Swaps in an antibody Fv against a Pseudomonadota nucleotidyltransferase family protein

Target, whose residues carry no prefix: MQDRFFADILTNRHNRAILERWPSLALPDGWLVAGCLFQTVWNLHSGHAPEAGIKDYDLFYFDTTDTSAAAERQVQARVSDALGDLGITVEVSNQARVHLWYESYFGEPYAALRNSREGIDRFLVPATCVGVRPGELYAPNGLEQLYEGVLTMNPRTPHRELFLKKAESYRSRWPWLRVVF

Starting Fv, with heavy (H:) and light (L:) chains each numbered sequentially: VH: QVQLQQSGPGLVKPSQTLSLTCGISGDSVATPRDSWNWLRQSPSRGLEWLGRTAYEPRWKNDYAVSMKSRITINPDTSRNQFSLQLNSVTPEDTAVYYCARAQKFMPDDDKRLFGVWGRGTLVTVSS VL: QSVLTQPPSASGTPGQRVTISCSGSSSIIGSSDVNWYQQVPGKPPKLLIYYDSIRLSGVSDRFSGSKSGTSASLAISGLQSEDEADYYCEAEDTSLNAVVFGGGTKLTVL

Backbone model:
Amino acid sequence: MQDRFFADILTNRHNRAILERWPSLALPDGWLVAGCLFQTVWNLHSGHAPEAGIKDYDLFYFDTTDTSAAAERQVQARVSDALGDLGITVEVSNQARVHLWYESYFGEPYAALRNSREGIDRFLVPATCVGVRPGELYAPNGLEQLYEGVLTMNPRTPHRELFLKKAESYRSRWPWLRVVF
Amino acid sequence: QVQLQQSGPGLVKPSQTLSLTCGISGDSVATPRDSWNWLRQSPSRGLEWLGRTAYEPRWKNDYAVSMKSRITINPDTSRNQFSLQLNSVTPEDTAVYYCARAQKFMPDDDKRLFGVWGRGTLVTVSS
Amino acid sequence: QSVLTQPPSASGTPGQRVTISCSGSSSIIGSSDVNWYQQVPGKPPKLLIYYDSIRLSGVSDRFSGSKSGTSASLAISGLQSEDEADYYCEAEDTSLNAVVFGGGTKLTVL
């Protein structure tokens, strides 16, 4: 299933370009995560173009040496410049600083993370907890739910109302997805 | 903690250009998860969204249809601020003008919500 | 002329429940989430409810939001004098990449 997942996500030309340029991004504990990966798979299942409706390409990194907003902005600027010719929105997020801003943004507490993979563990839907870097997949819940289109609430992030809204948003684009309680 | 500080003249003559600036502290104008918005409020029209700028990864501007012919919003990364220019003003443009940050509430979400507002600037258009 | 229609005023007595409606087209309210803002006189608007019904952290559970079809509602139970404010609904028109506000409702606590 891992070989299939890599083949599928690489049909998206932006995922491919990001992974081909990976060394130049210089992201400590870096991962391409979530939306651009699972949306590509759901697009292919639906007979849509791999890139269809994908607005954001998200990159995690983990750097405790400077957790300031200013340091994250500098990494963002460098990565945006390195990928600027793609014409896509790329967002970097230092997983070592998420707990410093998350509550003021979203109104929910967030524990300090130890690495980027712990950030991937925390998405609202287990099927969407996926990340890649060249030659490596992180899928703490496996890929079965992602390919079956099964949407469940992540027990690590038990925000029922947000989960239901996110699931509704996904089902509006991919109606074959189903919510399982 | 993010704060927005508005500045600009409170009186503008008809047919001239209204110019306002919004300074940002605690965040960067170039943060992709946010957008930087101008709104206004008057007794006759209530609260109106005028437009926004966002870094995606180039600067992308969206304007209210009614404003597109007269409005410009410009980011300034070196000063960490963004501005509003509204050309050819009339007395109907008299309002309290707000800048606001809209932020995403879920990863991989296209929607942003106005969580941080400036204090407002009354701009009167009168001769 | 607002794409989102609210009553211009509403009133209630302390302890009662008040509902403020927001109606619009199926292409806006039917396909987009509705958000609610409170504006106390002399201050900027403040987000209360997002995604139709989710309260922002720190907002009293006396406030609730709902949506059905092309109509959304903000309800305030146990009405208090400090609830006297203007209330705005808001939604995004994704076809135009534009934000739309309702005309606002002035709530008076009698």
């Amino acid at each position: 299933m891992q070989d299939r997942f890599f083949a599928d996500i690489l049909t998206n030309r932006h995922n491919r370009a990001i992974l081909e340029r990976w060394p130049s991004l210089a992201l400590p504990d870096g991962w391409l995560v979530a939306g651009c990966l699972f949306q590509t798979v759901w697009n292919l299942h639906s007979g849509h173009a791999p890139e269809a409706g994908i607005k954001d390409y998200d990159l995690f990194y983990f750097d405790t040496t400077d957790t300031s907003a200013a340091a994250e902005r500098q990494v963002q600027a460098r990565v945006s410049d390195a990928l600027g010719d793609l014409g896509i929105t790329v967002e970097v997020s230092n997983q070592a600083r998420v707990h410093l801003w998350y509550e003021s943004y979203f109104g929910e507490p967030y524990a300090a993370l130890r690495n980027s993979r712990e950030g991937i563990d925390r998405f609202l839907v287990p099927a969407t907890c996926v990340g890649v870097r060249p030659g490596e997949l992180y899928a703490p819940n496996g890929l079965e739910q992602l390919y079956e289109g099964v949407l469940t609430m992540n027990p690590r992030t038990p925000h029922r109302e947000l989960f239901l809204k996110k699931a509704e948003s996904y089902r509006s684009r991919w109606p074959w997805l189903r919510v399982v309680f | 903690q993010v704060q927005l500080q508005q500045s600009g003249p409170g009186l503008v003559k008809p047919s001239q250009t209204l110019s306002l600036t919004c300074g940002i502290s605690g965040d960067s104008v170039a943060t992709p998860r946010d957008s930087w918005n101008w709104l206004r409020q008057s007794p006759s029209r209530g609260l109106e969204w005028l437009g926004r700028t966002a870094y995606e990864p180039r600067w992308k501007n969206d304007y209210a249809v009614s404003m597109k012919s007269r409005i410009t919003i410009n980011p300034d990364t070196s000063r960490n601020q963004f501005s509003l220019q509204l050309n050819s003003v009339t007395p109907e443009d008299t309002a309290v003008y707000y800048c606001a940050r809209a932020q995403k509430f879920m990863p991989d979400d296209d929607k942003r919500l106005f969580g941080v507002w400036g204090r407002g600037t009354l701009v009167t258009v009168s001769s | 002329q607002s794409v989102l229609t609210q009553p211009p005023s509403a009133s209630g007595t302390p302890g009662q429940r008040v509902t403020i409606s927001c109606s619009g087209s199926s292409s806006i309210i039917g396909s987009s989430d509705v958000n609610w803002y409170q504006q106390v006189p002399g201050k900027p608007p403040k987000l209360l409810i997002y995604y139709d019904s989710i309260r922002l952290s720190g907002v009293s559970d006396r406030f609730s939001g709902s949506k059905s079809g092309t109509s959304a509602s903000l309800a305030i139970s146990g009405l208090q004098s400090e609830d006297e404010a203007d209330y705005y609904c808001e939604a995004e028109d994704t076809s135009l990449n534009a934000v739309v506000f309702g005309g606002g409702t002035k709530l008076t606590v009698l």

All structures and outcomes here are computed predictions, and no binding has been measured.

1. What happens when H:K104Y and H:F105W go into CDR-H3 of the starting design? Prediction: The pair is predicted to impair binding severely. In the parent, H:K104 forms a salt bridge with the target's D56, and H:F105 grazes its Y105 and F106. The variant cannot be placed reliably on the target, so its contacts are unknown. Lost charge or added bulk could be responsible, and the parent stays.

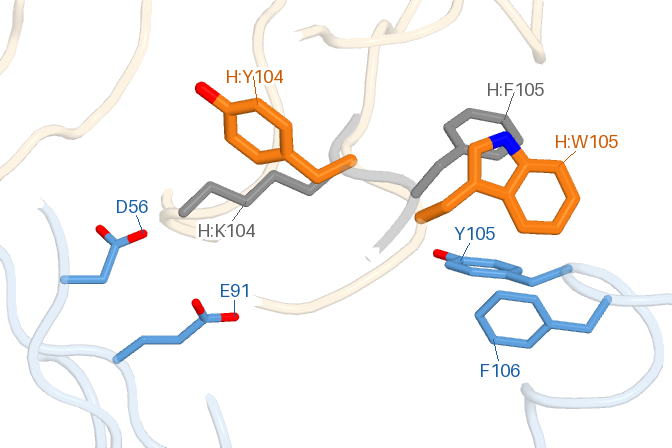
H:K104Y and H:F105W near target D56, E91, Y105 and F106, with old side chains gray, new ones orange and target residues blue. Here and below, any dashes link polar atoms that lie close in one sampled model; the text follows the consensus of the predictions, so the two can differ.

2. How does H:M106L, in CDR-H3, compare with the parent? Prediction: Expected affinity is about the same. Methionine lies against L124, L162 and K166, while the shorter, branched leucine keeps only L124. This largely hydrophobic patch seems to accept either side chain, and the swap is not kept.

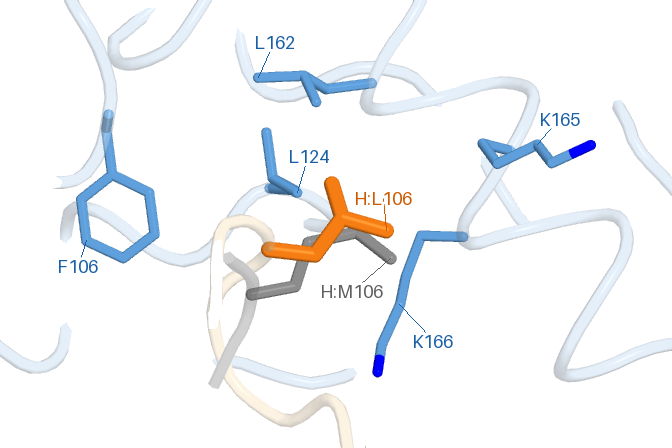
H:M106L with target F106, L124, L162, K165 and K166.

3. What does H:D34I do in CDR-H1? Prediction: It is expected to reduce affinity. The aspartate only brushes the target's Y105, and with isoleucine the complex has no dependable arrangement. So faint a contact does not explain the loss, though the aspartate may help shape its own loop. It stays.

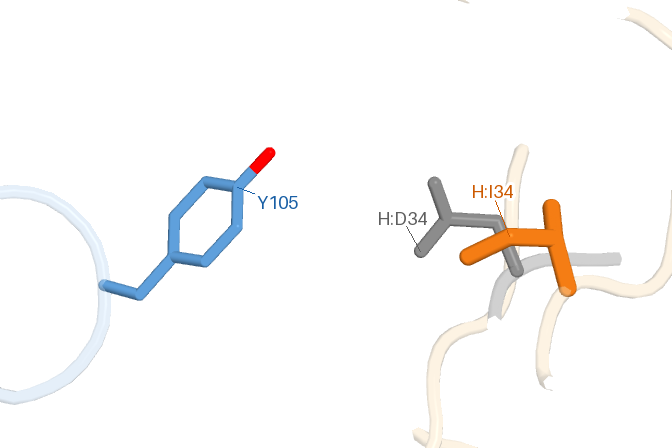
H:D34I beside target Y105.

4. What follows from the framework swap L:Y50F? Prediction: Removing the hydroxyl is predicted to impair binding. Tyrosine lightly touches F106 and L162, whereas phenylalanine settles against L162, and H:D108 no longer sits close to the like-charged D58. Both changes look harmless or helpful, so the contacts leave the result unexplained. The parent is retained.

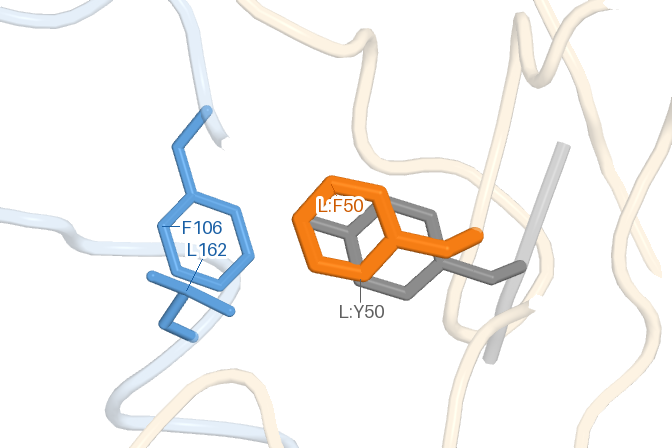
L:Y50F with target F106 and L162.

5. How do H:E56H in CDR-H2 and L:Y51L in CDR-L2 fare together? Prediction: They leave predicted binding essentially unchanged. Histidine rests on T89, which glutamate only skimmed, and leucine lies against K165 as tyrosine did. Elsewhere, H:D108 leaves D58 and hydrogen-bonds to the L124 backbone, but H:R33 loses its salt bridge to E91. Gains and losses may cancel, and neither swap is carried forward.

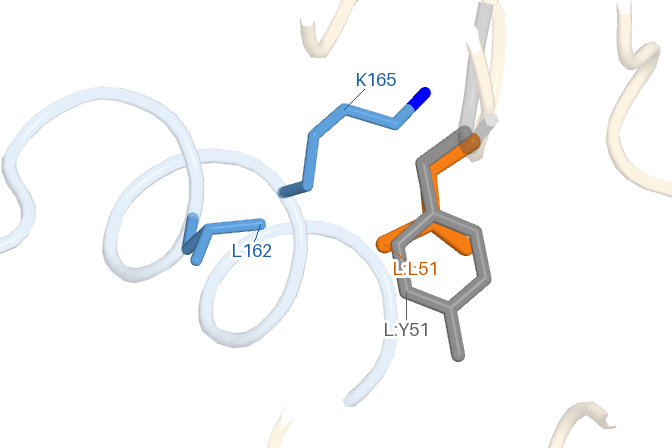
L:Y51L with target L162 and K165.

6. What is the effect of H:R33N in CDR-H1? Prediction: Affinity is expected to fall. Arginine forms salt bridges with E72 and E91 and lies against E91 and W101, although it is also near the positive R97. Asparagine keeps only the contact with E91. A short, neutral side chain probably serves this acidic spot less well, and new hydrogen bonds from H:G26 to R73 and H:Q103 to Y105 do not compensate. Arginine stays.

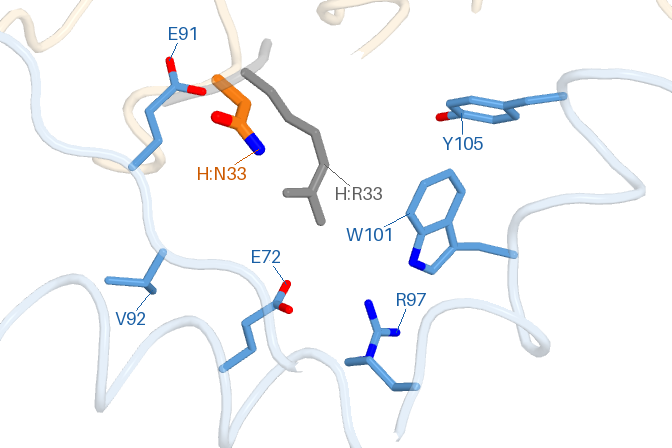
H:R33N among target E72, E91, R97 and W101.

7. What comes of combining H:E56M in CDR-H2 with H:D108E in CDR-H3? Prediction: The combination is predicted to impair binding. Methionine makes only glancing contact with I88 and T89. The new glutamate keeps the backbone hydrogen bond to K166 and is no longer close to D58. The salt bridge to E91 passes from H:R33 to H:R112, and H:R33 loses its hold on that residue. This rearrangement may be costly, but neither swap can be singled out, and both are dropped.

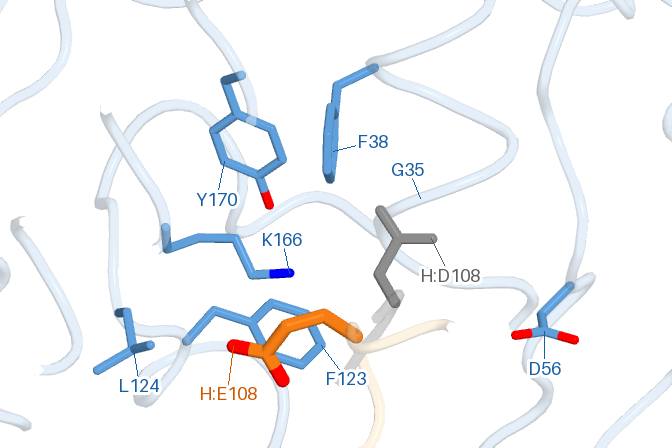
H:D108E with target G35, F38, D56, K166 and Y170.

8. What about H:T31Y in CDR-H1 with H:P107R in CDR-H3? Prediction: Together they are expected to enhance affinity. Threonine hardly reached R73, but the tyrosine ring lies along both R73 and Q76 on a target helix. Proline only grazed K166, while arginine forms a salt bridge with D58, leans on F60 and hydrogen-bonds to K166 through its own backbone, a bond that H:D108 gives up. Both larger side chains plausibly fill underused space, though their shares cannot be separated. This variant becomes the parent.

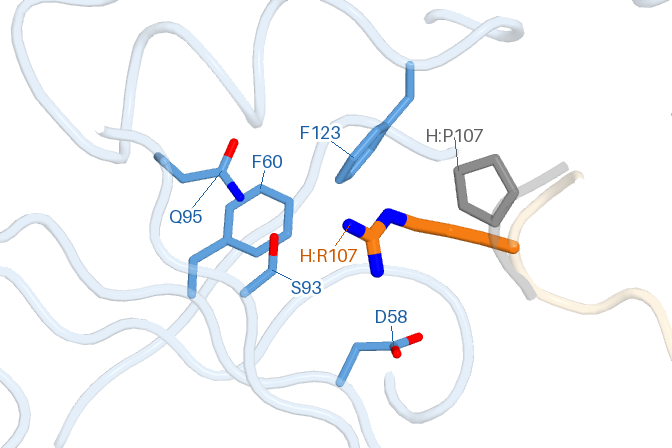
H:P107R with target D58, F60 and F123.

9. What does reversing a CDR-H2 charge with H:E56R do? Prediction: This swap is predicted to improve binding. Old and new side chains alike only skim T89, and H:R107 trades its salt bridge with D58 for simple contact, so the contacts offer no clear reason. A positive charge may suit the acidic surroundings, which include E91. The swap is carried into the new parent.

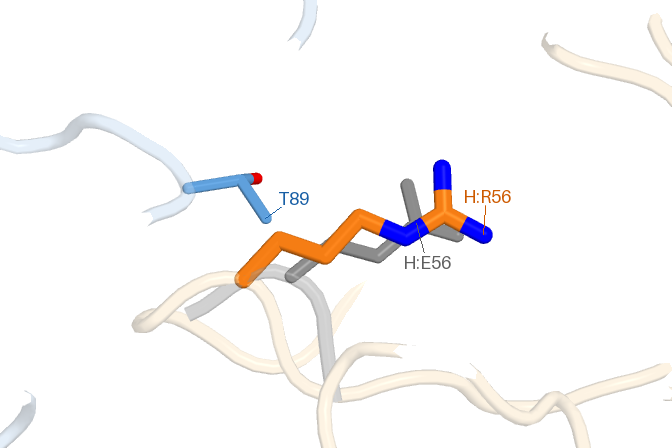
H:E56R beside target T89.

10. How does the design respond to H:Y31Q in CDR-H1 plus L:D33G in CDR-L1? Prediction: The two are expected to reduce affinity. Glutamine only brushes R73 and Q76, where tyrosine lay firmly, and glycine gives up the aspartate's salt bridge with K165. H:R33 gains a salt bridge to E72 but loses contact with E91. Either swap could account for the decline, and the parent stands.

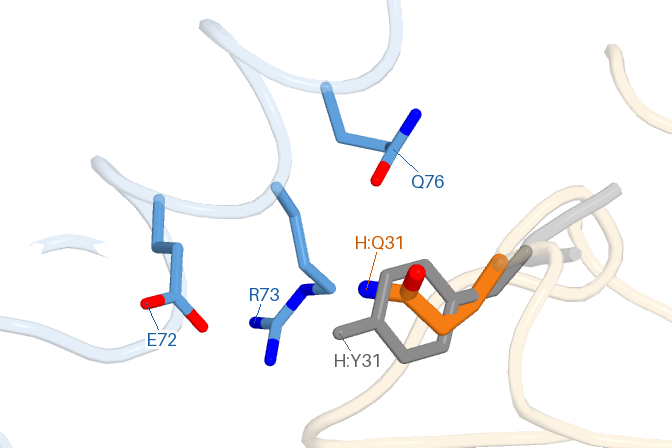
H:Y31Q with target E72, R73 and Q76.

11. What results from H:Y55K in CDR-H2 and H:F105I in CDR-H3? Prediction: Binding is predicted to improve. In this parent H:Y55 has no lasting target contact, nor does the lysine replacing it. Isoleucine nestles against the target's Y105 and F106, as phenylalanine did. The gains appear elsewhere: H:R56 forms a salt bridge with E91, L:Y50 hydrogen-bonds to the Y105 backbone and L:Y51 meets L162, although H:R107 leaves F60. A smaller hydrophobic side chain might let the Fv seat better, or the added positive charge might help. Both swaps join the parent.

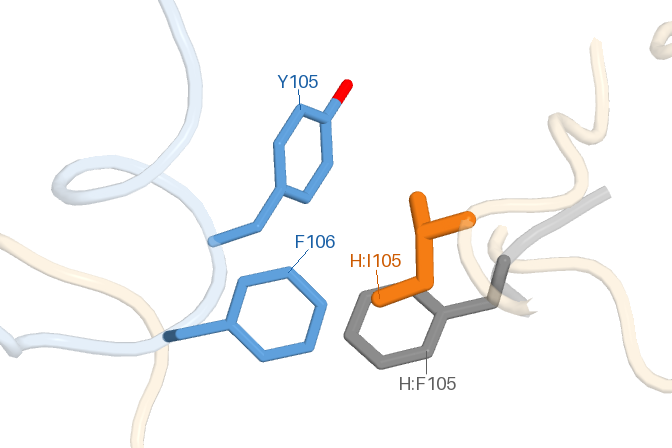
H:F105I with target Y105 and F106.

12. What happens with H:G115D in CDR-H3? Prediction: No clear change in affinity is expected. Aspartate makes a hydrogen bond to the target's Y105, where glycine had no stable contact. Meanwhile H:D27 loses its salt bridge with R73, and L:S57 its hydrogen bond to the E103 backbone. The new bond may merely offset such losses, and glycine remains.

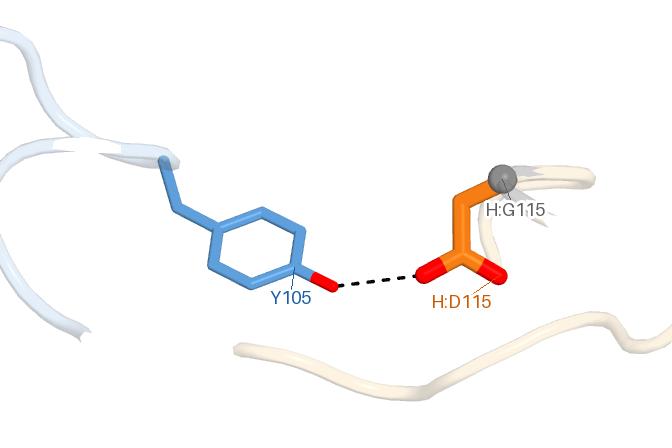
H:G115D beside target Y105.

13. How do H:R33K in CDR-H1 and H:M106L in CDR-H3 compare with the parent? Prediction: Modelled binding holds about level. Lysine lies against E91 just as arginine does, preserving the length and charge that asparagine lacked. Leucine keeps methionine's contact with F106 but loses K166, echoing its earlier neutral result. Both positions seem to tolerate a similar side chain, and the parent is unchanged.

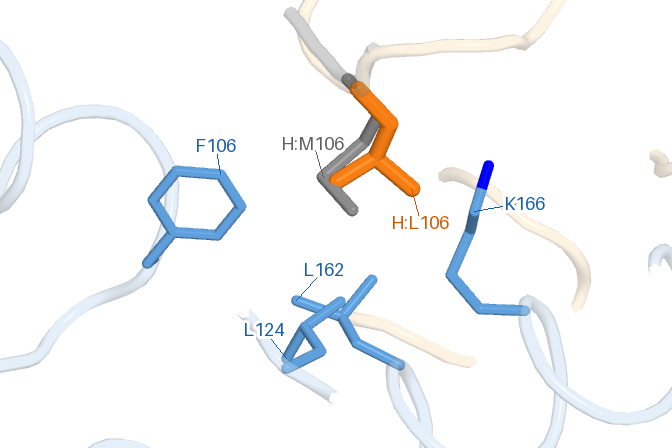
H:M106L with target F106, L124, L162 and K166.

14. What do H:R107K in CDR-H3 and L:I29L in CDR-L1 bring? Prediction: Expected affinity stays much as it was. Lysine reproduces arginine's contacts with D58 and F123, along with the backbone hydrogen bond to K166, so either long, positive side chain appears to serve. Neither L:I29 nor its replacement engages the target consistently. The swaps are not adopted.

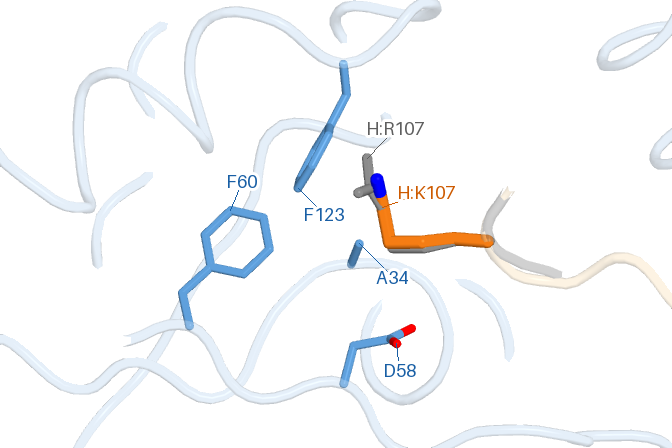
H:R107K with target A34, D58, F60 and F123.

15. What does L:D33G do on its own in CDR-L1? Prediction: It makes little difference to predicted binding. The salt bridge with K165 disappears, as does the hydrogen bond from L:S57 to the E103 backbone, while H:L113 gains contact with Y105. The bridge seems dispensable, perhaps because L:D52 also pairs with K165. This points to H:Y31Q as the likelier cause of the decline in variant 10, though that had a different parent. Aspartate stays.

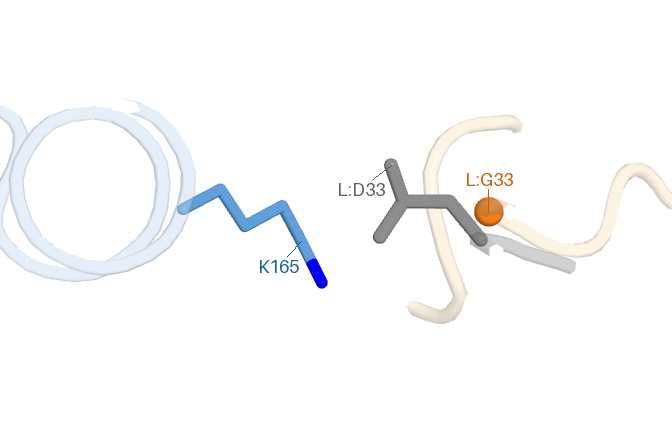
L:D33G beside target K165.

16. What is the result of H:R56H in CDR-H2 with H:D108H in CDR-H3? Prediction: The pair is expected to reduce affinity sharply. H:R56 forms salt bridges with the target's D56 and E91 and a backbone hydrogen bond to T89, whereas histidine merely rests on T89. H:H108 replaces a hydrogen bond to Q39 with bonds to D58 and the G35 backbone, and removes a negative charge near D56 and D58. Since that exchange looks favorable, the lost arginine bridges are the likelier cause, although the swaps are not separated. The parent is kept.

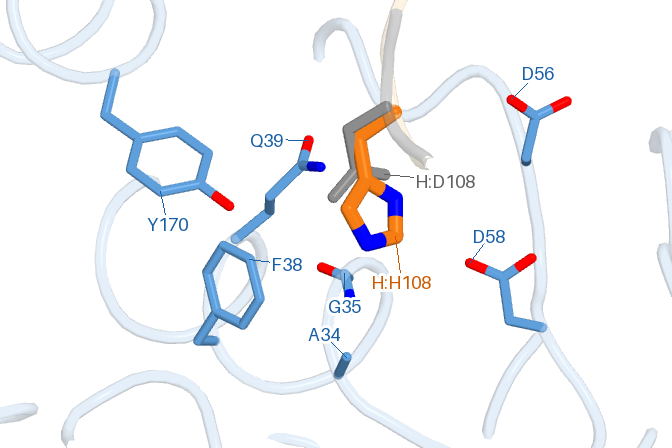
H:D108H with target G35, Q39, D56 and D58.

The best design overall is variant 11, carrying H:T31Y, H:Y55K, H:E56R, H:F105I and H:P107R. It is predicted to bind far better than the start, and its interface is modelled with confidence.

Final sequence: VH: QVQLQQSGPGLVKPSQTLSLTCGISGDSVAYPRDSWNWLRQSPSRGLEWLGRTAKRPRWKNDYAVSMKSRITINPDTSRNQFSLQLNSVTPEDTAVYYCARAQKIMRDDDKRLFGVWGRGTLVTVSS VL: QSVLTQPPSASGTPGQRVTISCSGSSSIIGSSDVNWYQQVPGKPPKLLIYYDSIRLSGVSDRFSGSKSGTSASLAISGLQSEDEADYYCEAEDTSLNAVVFGGGTKLTVL

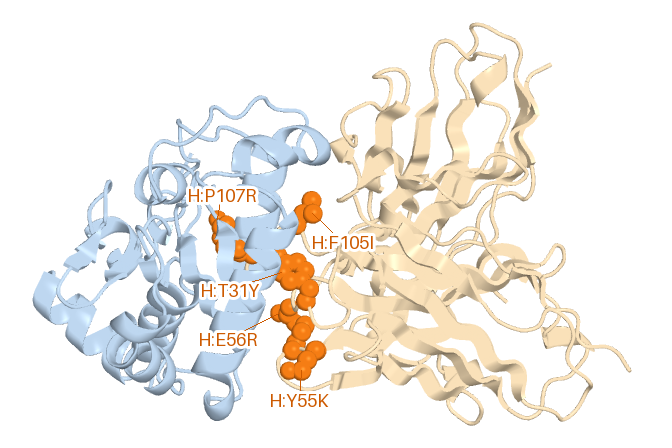
The whole final complex, with the target pale blue, the binder pale orange and side chains that differ from the start as orange spheres.

What does this target want from a binder? The predictions favor long, positive side chains facing its acidic D56, D58 and E91. These are H:R56, the only gain traced to a single swap, along with H:K104 and either arginine or lysine at H:33 and H:107. They also favor tyrosine at H:31 against R73 and Q76, and medium-sized hydrophobic residues by the target's Y105 and F106: isoleucine at H:105 and methionine or leucine at H:106. On the light chain, L:Y50 bonds to the Y105 backbone and L:D52 pairs with K165, while L:D33 appears optional.

The predictions disfavor asparagine at H:33, isoleucine at H:34 and phenylalanine at L:50. The largest predicted losses come from paired swaps that remove a positive charge at H:56 or H:104, so those charges are best preserved. An extra hydrogen bond, as with H:D115, need not improve predicted binding.